# Reading a minibinder interface on ribosomal protein L29

The starting design is an 84-residue minibinder that lays two helices against its target, 50S ribosomal protein L29.

Target sequence: MSTFTPDQLAEAHRALASLLGKCEKVLAGGKLKPAQHTLMRRRTEALRVALALIAAEGKGARAAHTVEEPGC

Starting binder: NDDDGETPEVRERAEKIMRIMISLIAIYRSIKADGGDYKDELRAVKKLLKDALNLKENAKLSKRFYKKYKDTLDAVKEILKEPQ

Folding the sequences together gives this model.
């Protein structure tokens, strides 16, 4: 059973973080109409959730594969 | 024997993949609707969805979980089929 590779997780993080940065820049610009602002805020929330899941997947996958048992 | 059920490990893995897919689907649909200058980002999200789909859990899942999981997989497949 496979998991995301470190390279896949790094590429995923880079791509989503880049998109989040663009969305945050647009929000900071203050040029969005109210409906567009709401959409952009919800998009950044979805991006932050996705980034958190990718980070957790990396930690969980590594823990499952490389569990150390220094003692009982 | 159709009633072997899922193990906790299989269920947990399937849930992690499904949650990642659900988040990526929402992102894809949101930026696709803009019609703005996000073509490179859409391509990157589609690639992530393809990678996640290649990692989908193939072991038997409980019937309660299966429908949601299958619906999620189907939504990803539809996105991957969409022309740009």
């Amino acid at each position: 059973m496979s998991t995301f590779t470190p390279d896949q997780l790094a590429e995923a993080h880079r791509a989503l973080a880049s998109l989040l940065g663009k969305c945050e820049k647009v929000l900071a610009g203050g040029k969005l109409k109210p409906a567009q602002h709401t959409l952009m805020r919800r998009r950044t929330e979805a991006l932050r959730v996705a980034l958190a899941l990718i980070a957790a997947e990396g930690k969980g996958a590594r823990a499952a594969h490389t569990v150390e048992e220094p003692g009982c | 024997n159709d009633d072997d059920g899922e193990t906790p490990e299989v269920r947990e893995r399937a849930e992690k993949i499904m949650r990642i897919m659900i988040s990526l689907i929402a992102i894809y649909r949101s930026i696709k609707a803009d019609g703005g200058d996000y073509k490179d980002e859409l391509r990157a999200v589609k690639k992530l969805l393809k990678d996640a789909l290649n990692l989908k859990e193939n072991a038997k899942l409980s019937k309660r979980f299966y429908k949601k999981y299958k619906d999620t997989l189907d939504a990803v497949k539809e996105i991957l089929k969409e022309p740009q």

The binder's first helix runs from the target's N-terminus past Leu53, Ala50 and Ala46 to Arg43. A loop turns beside target Leu19, and the second helix comes back past target Lys22 and Ala12 to Phe4. Nothing here is measured: the structures are computed, and every effect on binding reflects how a structure prediction model rates the interface.

## The middle of the two helices

Trial 1 makes the mutation Ser23Val in the binder's first helix, where the serine rests against target Ala50. The variant outperforms the start in silico. Valine keeps that contact and also reaches target Ala46 and Val49, so the likely benefit is a nonpolar side chain replacing a hydroxyl on a nonpolar patch. Val23 is carried forward in the running best.

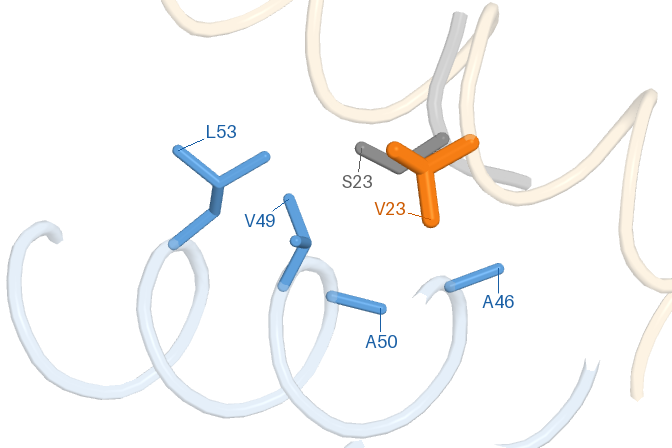
Ser23Val beside target Ala46, Val49, Ala50 and Leu53, with the old side chain gray, the new one orange and target residues blue. Dashes in these pictures mark polar contacts in a single prediction; some don't hold up in repeat predictions, and the text doesn't count them.

Trial 2 moves to the second helix with Asp51Leu, replacing an aspartate that lies against target Gln8. The result is a large predicted loss. Leucine still meets Gln8, and binder Arg13 even picks up a salt bridge to target Glu57. The glutamine's amide may simply be better served by a polar neighbor.

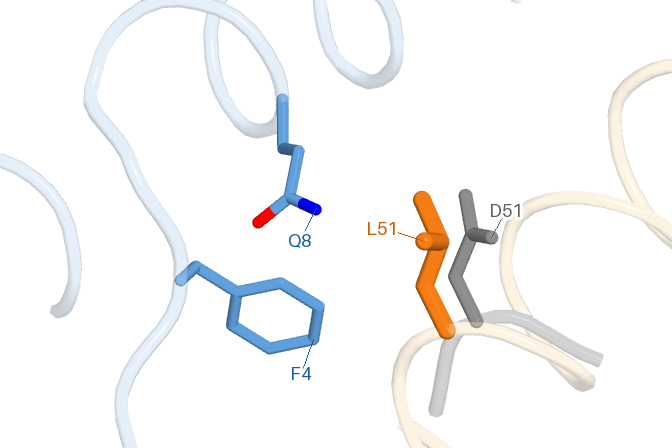
Asp51Leu with target Phe4 and Gln8.

In trial 3, Ile20Thr changes a first-helix residue that leans on target Leu53. It scores far below the running best. Threonine only grazes Leu53, and on the other helix binder Lys47 and Asp51 lose target Glu11 and Gln8, respectively. A smaller, more polar side chain probably weakens packing that helps seat both helices.

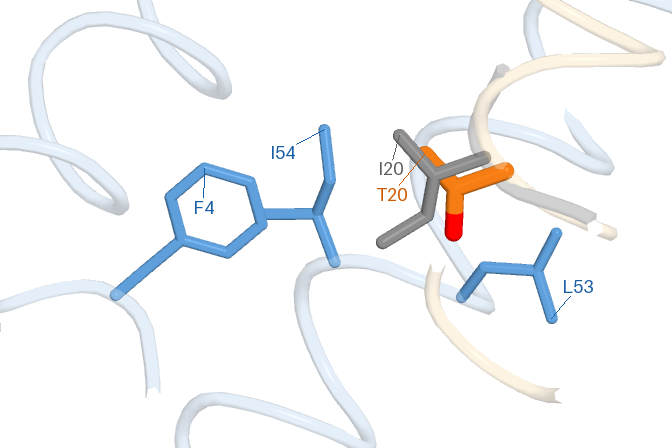
Ile20Thr with target Phe4, Leu53 and Ile54.

## Around target Arg43

Binder Ser30 makes hydrogen bonds to target Arg43, including one involving the backbone, and trial 4 tests Ser30Lys. The calculation strongly disfavors it. The binder can no longer be placed reliably, so there are no new contacts to read, but a long cation is plausibly a poor neighbor for an arginine.

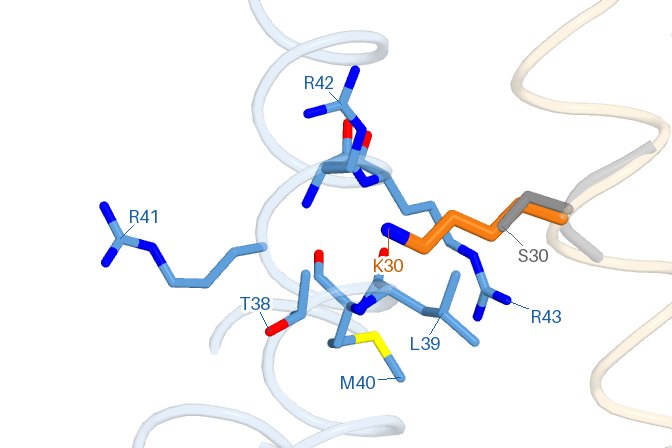
Ser30Lys, overlaid on the earlier design's pose, with target Thr38 through Arg43.

Trial 5 pairs Asp34Asn with Tyr38Phe. The aspartate forms a salt bridge with target Arg43, while the loop tyrosine sits on target Leu19. Together they underperform badly in silico, and the binding mode becomes uncertain. Both mutations roughly preserve shape, which points to the missing charge or hydroxyl, though the trial cannot separate the two.

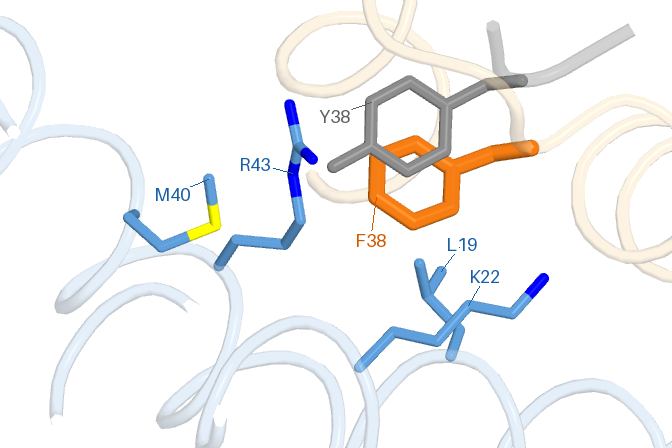
Tyr38Phe with target Leu19, Lys22, Met40 and Arg43.

## Along the first helix

Trial 6 introduces Arg19Phe where the binder's arginine lies across target Leu53. The predicted loss is large, and no dependable docking emerges. A ring beside a leucine looks reasonable, so the original contact does not explain this; perhaps the site suits a flexible, solvated side chain.

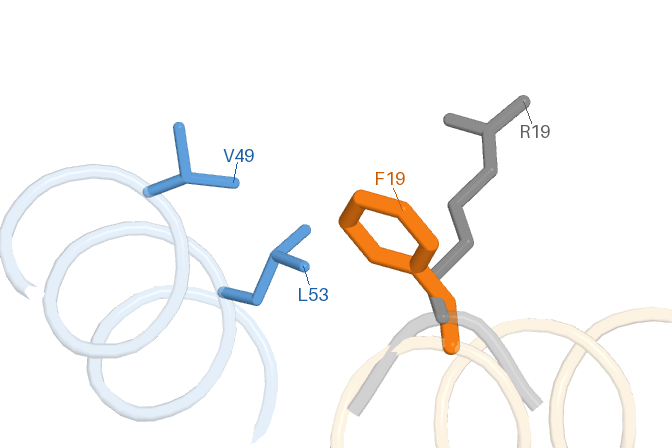
Arg19Phe with target Val49 and Leu53.

Ile17Val, in trial 7, shortens a binder residue that only brushes target Ser2. The variant scores far below the running best. Valine now contacts target Thr3 and Phe4, but the binder shifts and its Lys47 no longer rests against target Glu11. The isoleucine may help set the position of the helices, despite its slight direct contact.

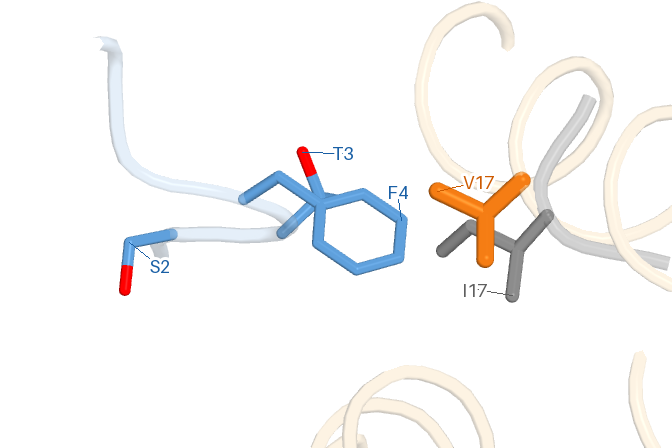
Ile17Val with target Ser2, Thr3 and Phe4.

Trial 8 makes Ile31Lys, at a binder position tucked against target Leu19 and Arg43. It is heavily disfavored by the calculation. With no trustworthy arrangement of the complex, the reason has to be inferred: lysine would bring a positive charge between a hydrophobic side chain and another cation.

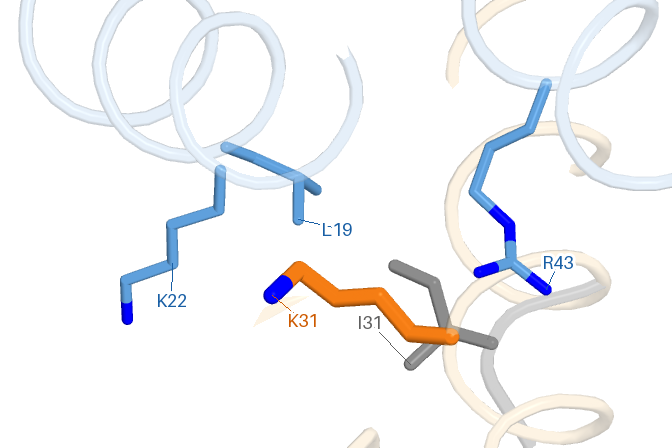
Ile31Lys, overlaid on the earlier design's pose, with target Leu19, Lys22 and Arg43.

## The edges of the interface

Trial 9 combines Arg19Lys with Asp51Leu, changing the binder residues that touch target Leu53 and Gln8, respectively. The pair gives a large predicted loss. Lysine hardly reaches Leu53, while leucine contacts target Phe4 as well as Gln8. Asp51Leu was very costly alone and could account for this, leaving the lysine's own effect unclear.

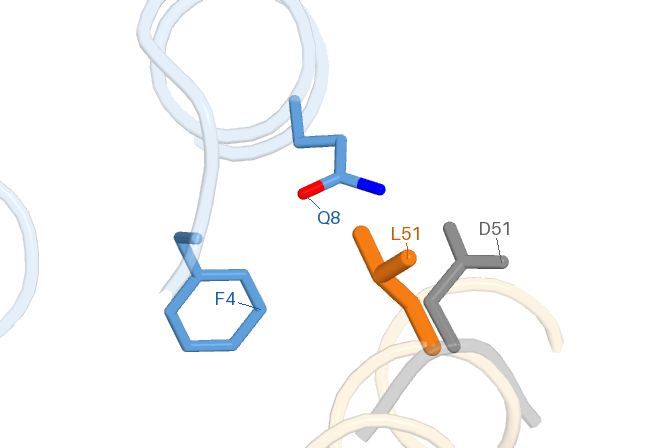
Asp51Leu beside target Phe4 and Gln8.

In trial 10, Ser30Glu replaces the serine hydrogen-bonded to target Arg43, and Leu55Phe replaces a leucine nestled against target Ser2, Thr3 and Phe4. In silico, the variant underperforms by a wide margin. Glutamate does form a salt bridge with Arg43, but phenylalanine retains only Thr3. Binder Ile17 gains target Phe4, while binder Arg19 and Val23 lose target Leu53 and Ala46. The new ion pair apparently cannot offset the lost hydrogen bonds and packing, and either mutation could be responsible.

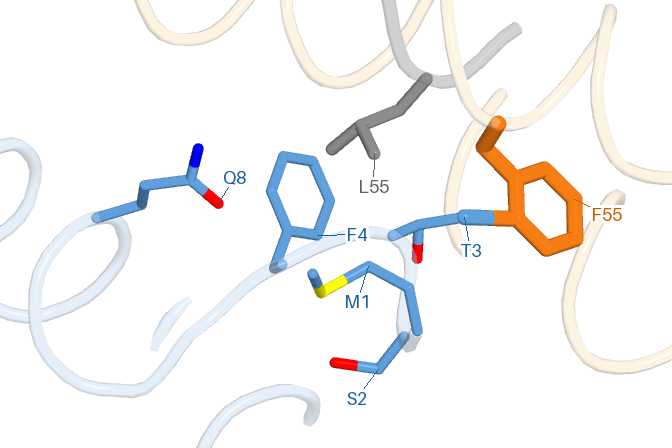
Leu55Phe with target Met1 through Phe4 and Gln8.

Binder Glu41 touches target Leu19 and forms a salt bridge with target Lys22; trial 11 tests Glu41Met. It scores far below the running best. Methionine keeps the leucine contact but cannot pair with the lysine, and binder Tyr38 comes away from Leu19. The charge probably helps hold this corner in place.

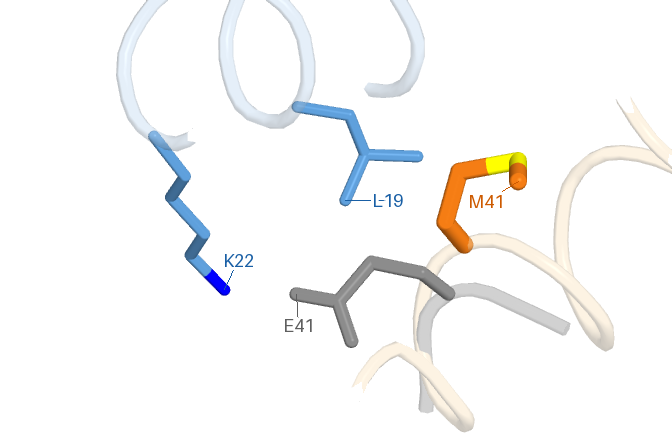
Glu41Met with target Leu19 and Lys22.

## The hydrophobic face and target Phe4

Trial 12 brings together Ile27Val, at a residue lying on target Ala46 and Leu47, and Leu55Asn, at the leucine covering target Ser2 through Phe4. The calculation strongly disfavors the combination and finds no convincing placement for the binder. Both mutations remove hydrophobic surface, a likely cause, but their shares are unknown.

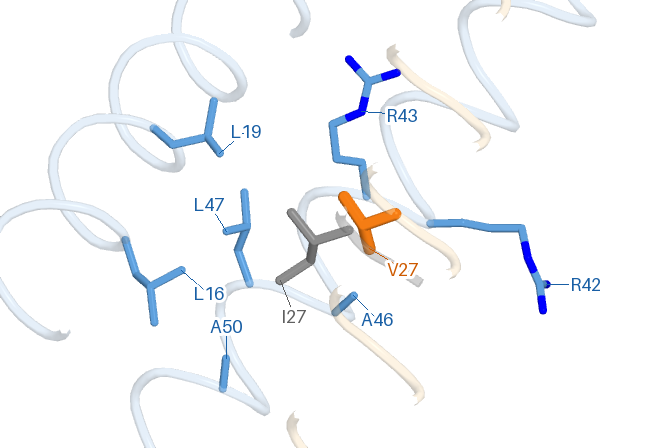
Ile27Val, overlaid on the earlier design's pose, with target residues including Leu16, Arg43, Ala46 and Leu47.

Trial 13 is Ala52Met, where the binder's methyl group meets target Phe4. A large predicted loss follows. Methionine touches the same ring and gains no other partner, so the contacts offer little explanation. There may be room here for only a small side chain.

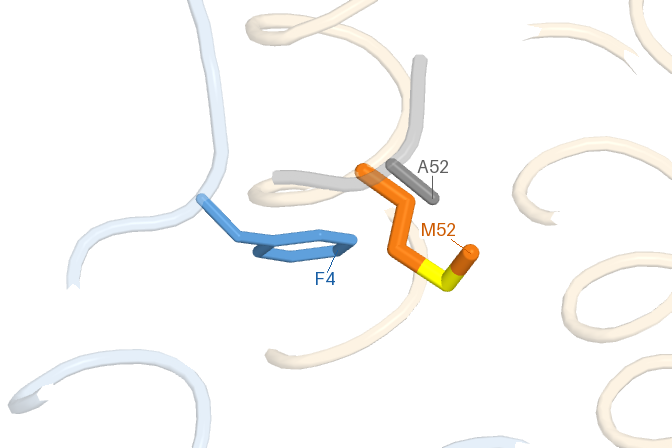
Ala52Met with target Phe4.

One helical turn away, trial 14 makes Leu48Phe, replacing a leucine in contact with target Ala12 and Leu16. This mutation is favored by the calculation. The ring keeps Ala12, gives up Leu16 and reaches target Phe4, Gln8, Leu9 and Ile54. Elsewhere, binder Arg13 pairs with target Glu57, and binder Glu41 settles against target Ala15 and Ser18. The larger aromatic group seems to fill a hollow between the target's helices, and Phe48 joins Val23 in the running best.

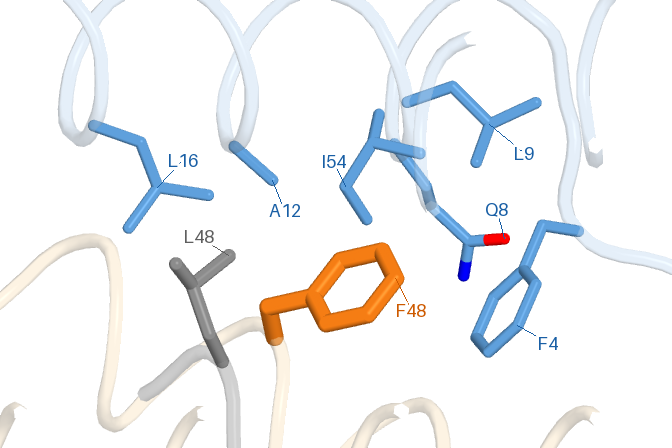
Leu48Phe with target Phe4, Gln8, Leu9, Ala12, Leu16 and Ile54.

Trial 15 exchanges that ring, with its contacts from target Phe4 across to Ile54, for an amide through Phe48Gln. The variant scores far below the running best, and its position on the target is unresolved. Taken with leucine and phenylalanine, this suggests that the site rewards hydrophobic bulk.

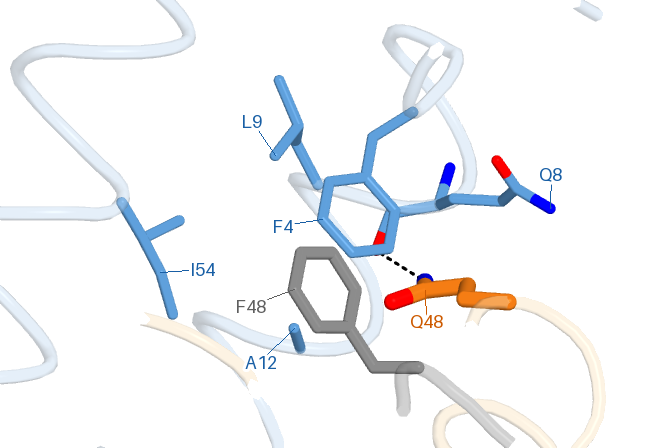
Phe48Gln with target Phe4, Gln8, Leu9, Ala12 and Ile54.

## Target Arg43 and the N-terminus

Trial 16 couples Ile31Ala with Lys56Ile. The binder's isoleucine touches target Leu19 and Arg43, whereas its lysine has no consistent partner on the target. The outcome is a predicted gain, and both mutations enter the running best. Ala31 touches only Arg43, which gains a hydrogen bond from binder Tyr38. Ile56 just skims target Met1, but binder Val10 and Ala14 now lie against that methionine, while binder Arg13 loses a hydrogen bond to the backbone of target Ser2. Alanine may make room for the tyrosine, or Ile56 may adjust the helix packing; neither can be credited alone.

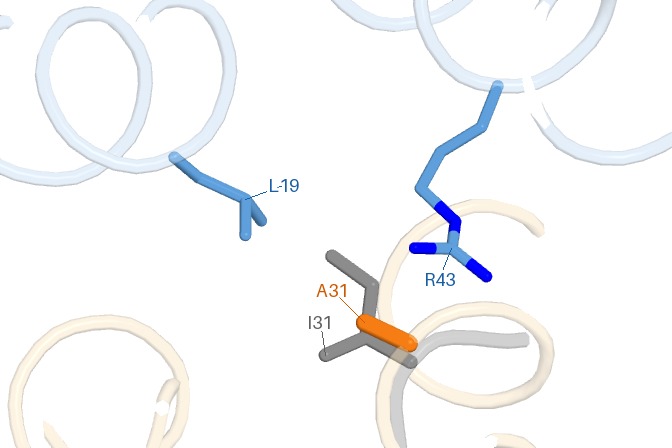
Ile31Ala with target Leu19 and Arg43.

Trial 17 makes Arg13Lys and Arg19Lys. Binder Arg13 touches target Met1, hydrogen-bonds to Thr3 and forms a salt bridge with Glu57, while binder Arg19 by now only grazes target Leu53. The variant scores about level with the running best, which keeps its arginines. Lys13 has just a glancing contact with Met1, and Lys19 with Leu53. The polar contacts of Arg13 therefore seem to add little, perhaps because water competes for them.

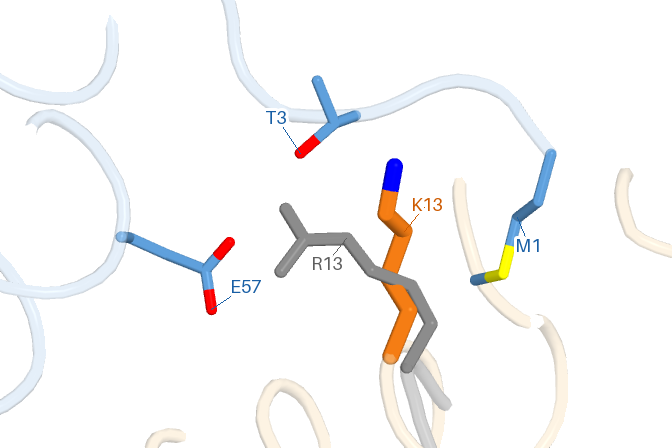
Arg13Lys with target Met1, Thr3 and Glu57.

In trial 18, Ser30Tyr and Ala52Phe put rings in place of the serine bonded to target Arg43 and the alanine against target Phe4. The pair underperforms sharply in silico. Tyrosine scarcely meets Arg43, and phenylalanine still touches only Phe4. Binder Tyr38 loses its bond to Arg43, and binder Arg13 and Ala14 come off target Met1. Crowding is plausible at either site, since every variant that enlarges one of them fares poorly.

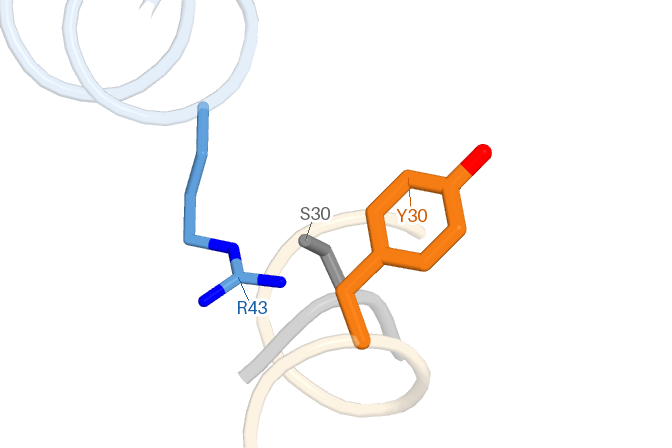
Ser30Tyr with target Arg43.

## The interface as a whole

The best design overall comes from trial 16 and carries Ser23Val, Ile31Ala, Leu48Phe and Lys56Ile. It scores far above the start, with a confidently predicted interface.

Final binder: NDDDGETPEVRERAEKIMRIMIVLIAIYRSAKADGGDYKDELRAVKKFLKDALNLIENAKLSKRFYKKYKDTLDAVKEILKEPQ

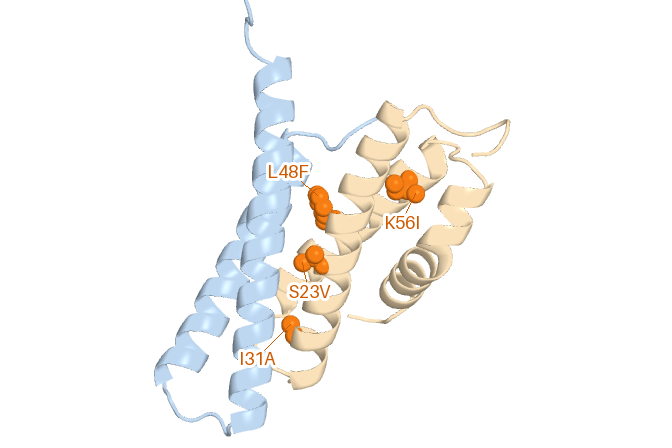
The final complex, with the target pale blue, the binder pale orange and side chains that differ from the start as orange spheres.

The predictions favor a hydrophobic center fitted closely to this target. Its best-supported features are an aromatic ring at binder position 48, among target Phe4, Leu9 and Ala12, and a compact nonpolar residue at 23, over target Ala46, Val49 and Ala50. Isoleucine is preferred at binder positions 17 and 20, and alanine at 52. Binder Ile27 and Leu55 look worth keeping, as do Ala31 and Ile56, although that evidence comes from paired mutations.

Around this center, the calculations prefer polar partners: binder Glu41 for target Lys22, binder Asp51 for target Gln8, and binder Ser30, probably with Asp34 and Tyr38, for target Arg43. Arginine and lysine appear about equally acceptable at binder positions 13 and 19. The predictions argue against positive charge at binder positions 30 and 31, bulk at 30 and 52, polar residues at 20 and 48, and hydrophobic replacements at 19, 41 and 51.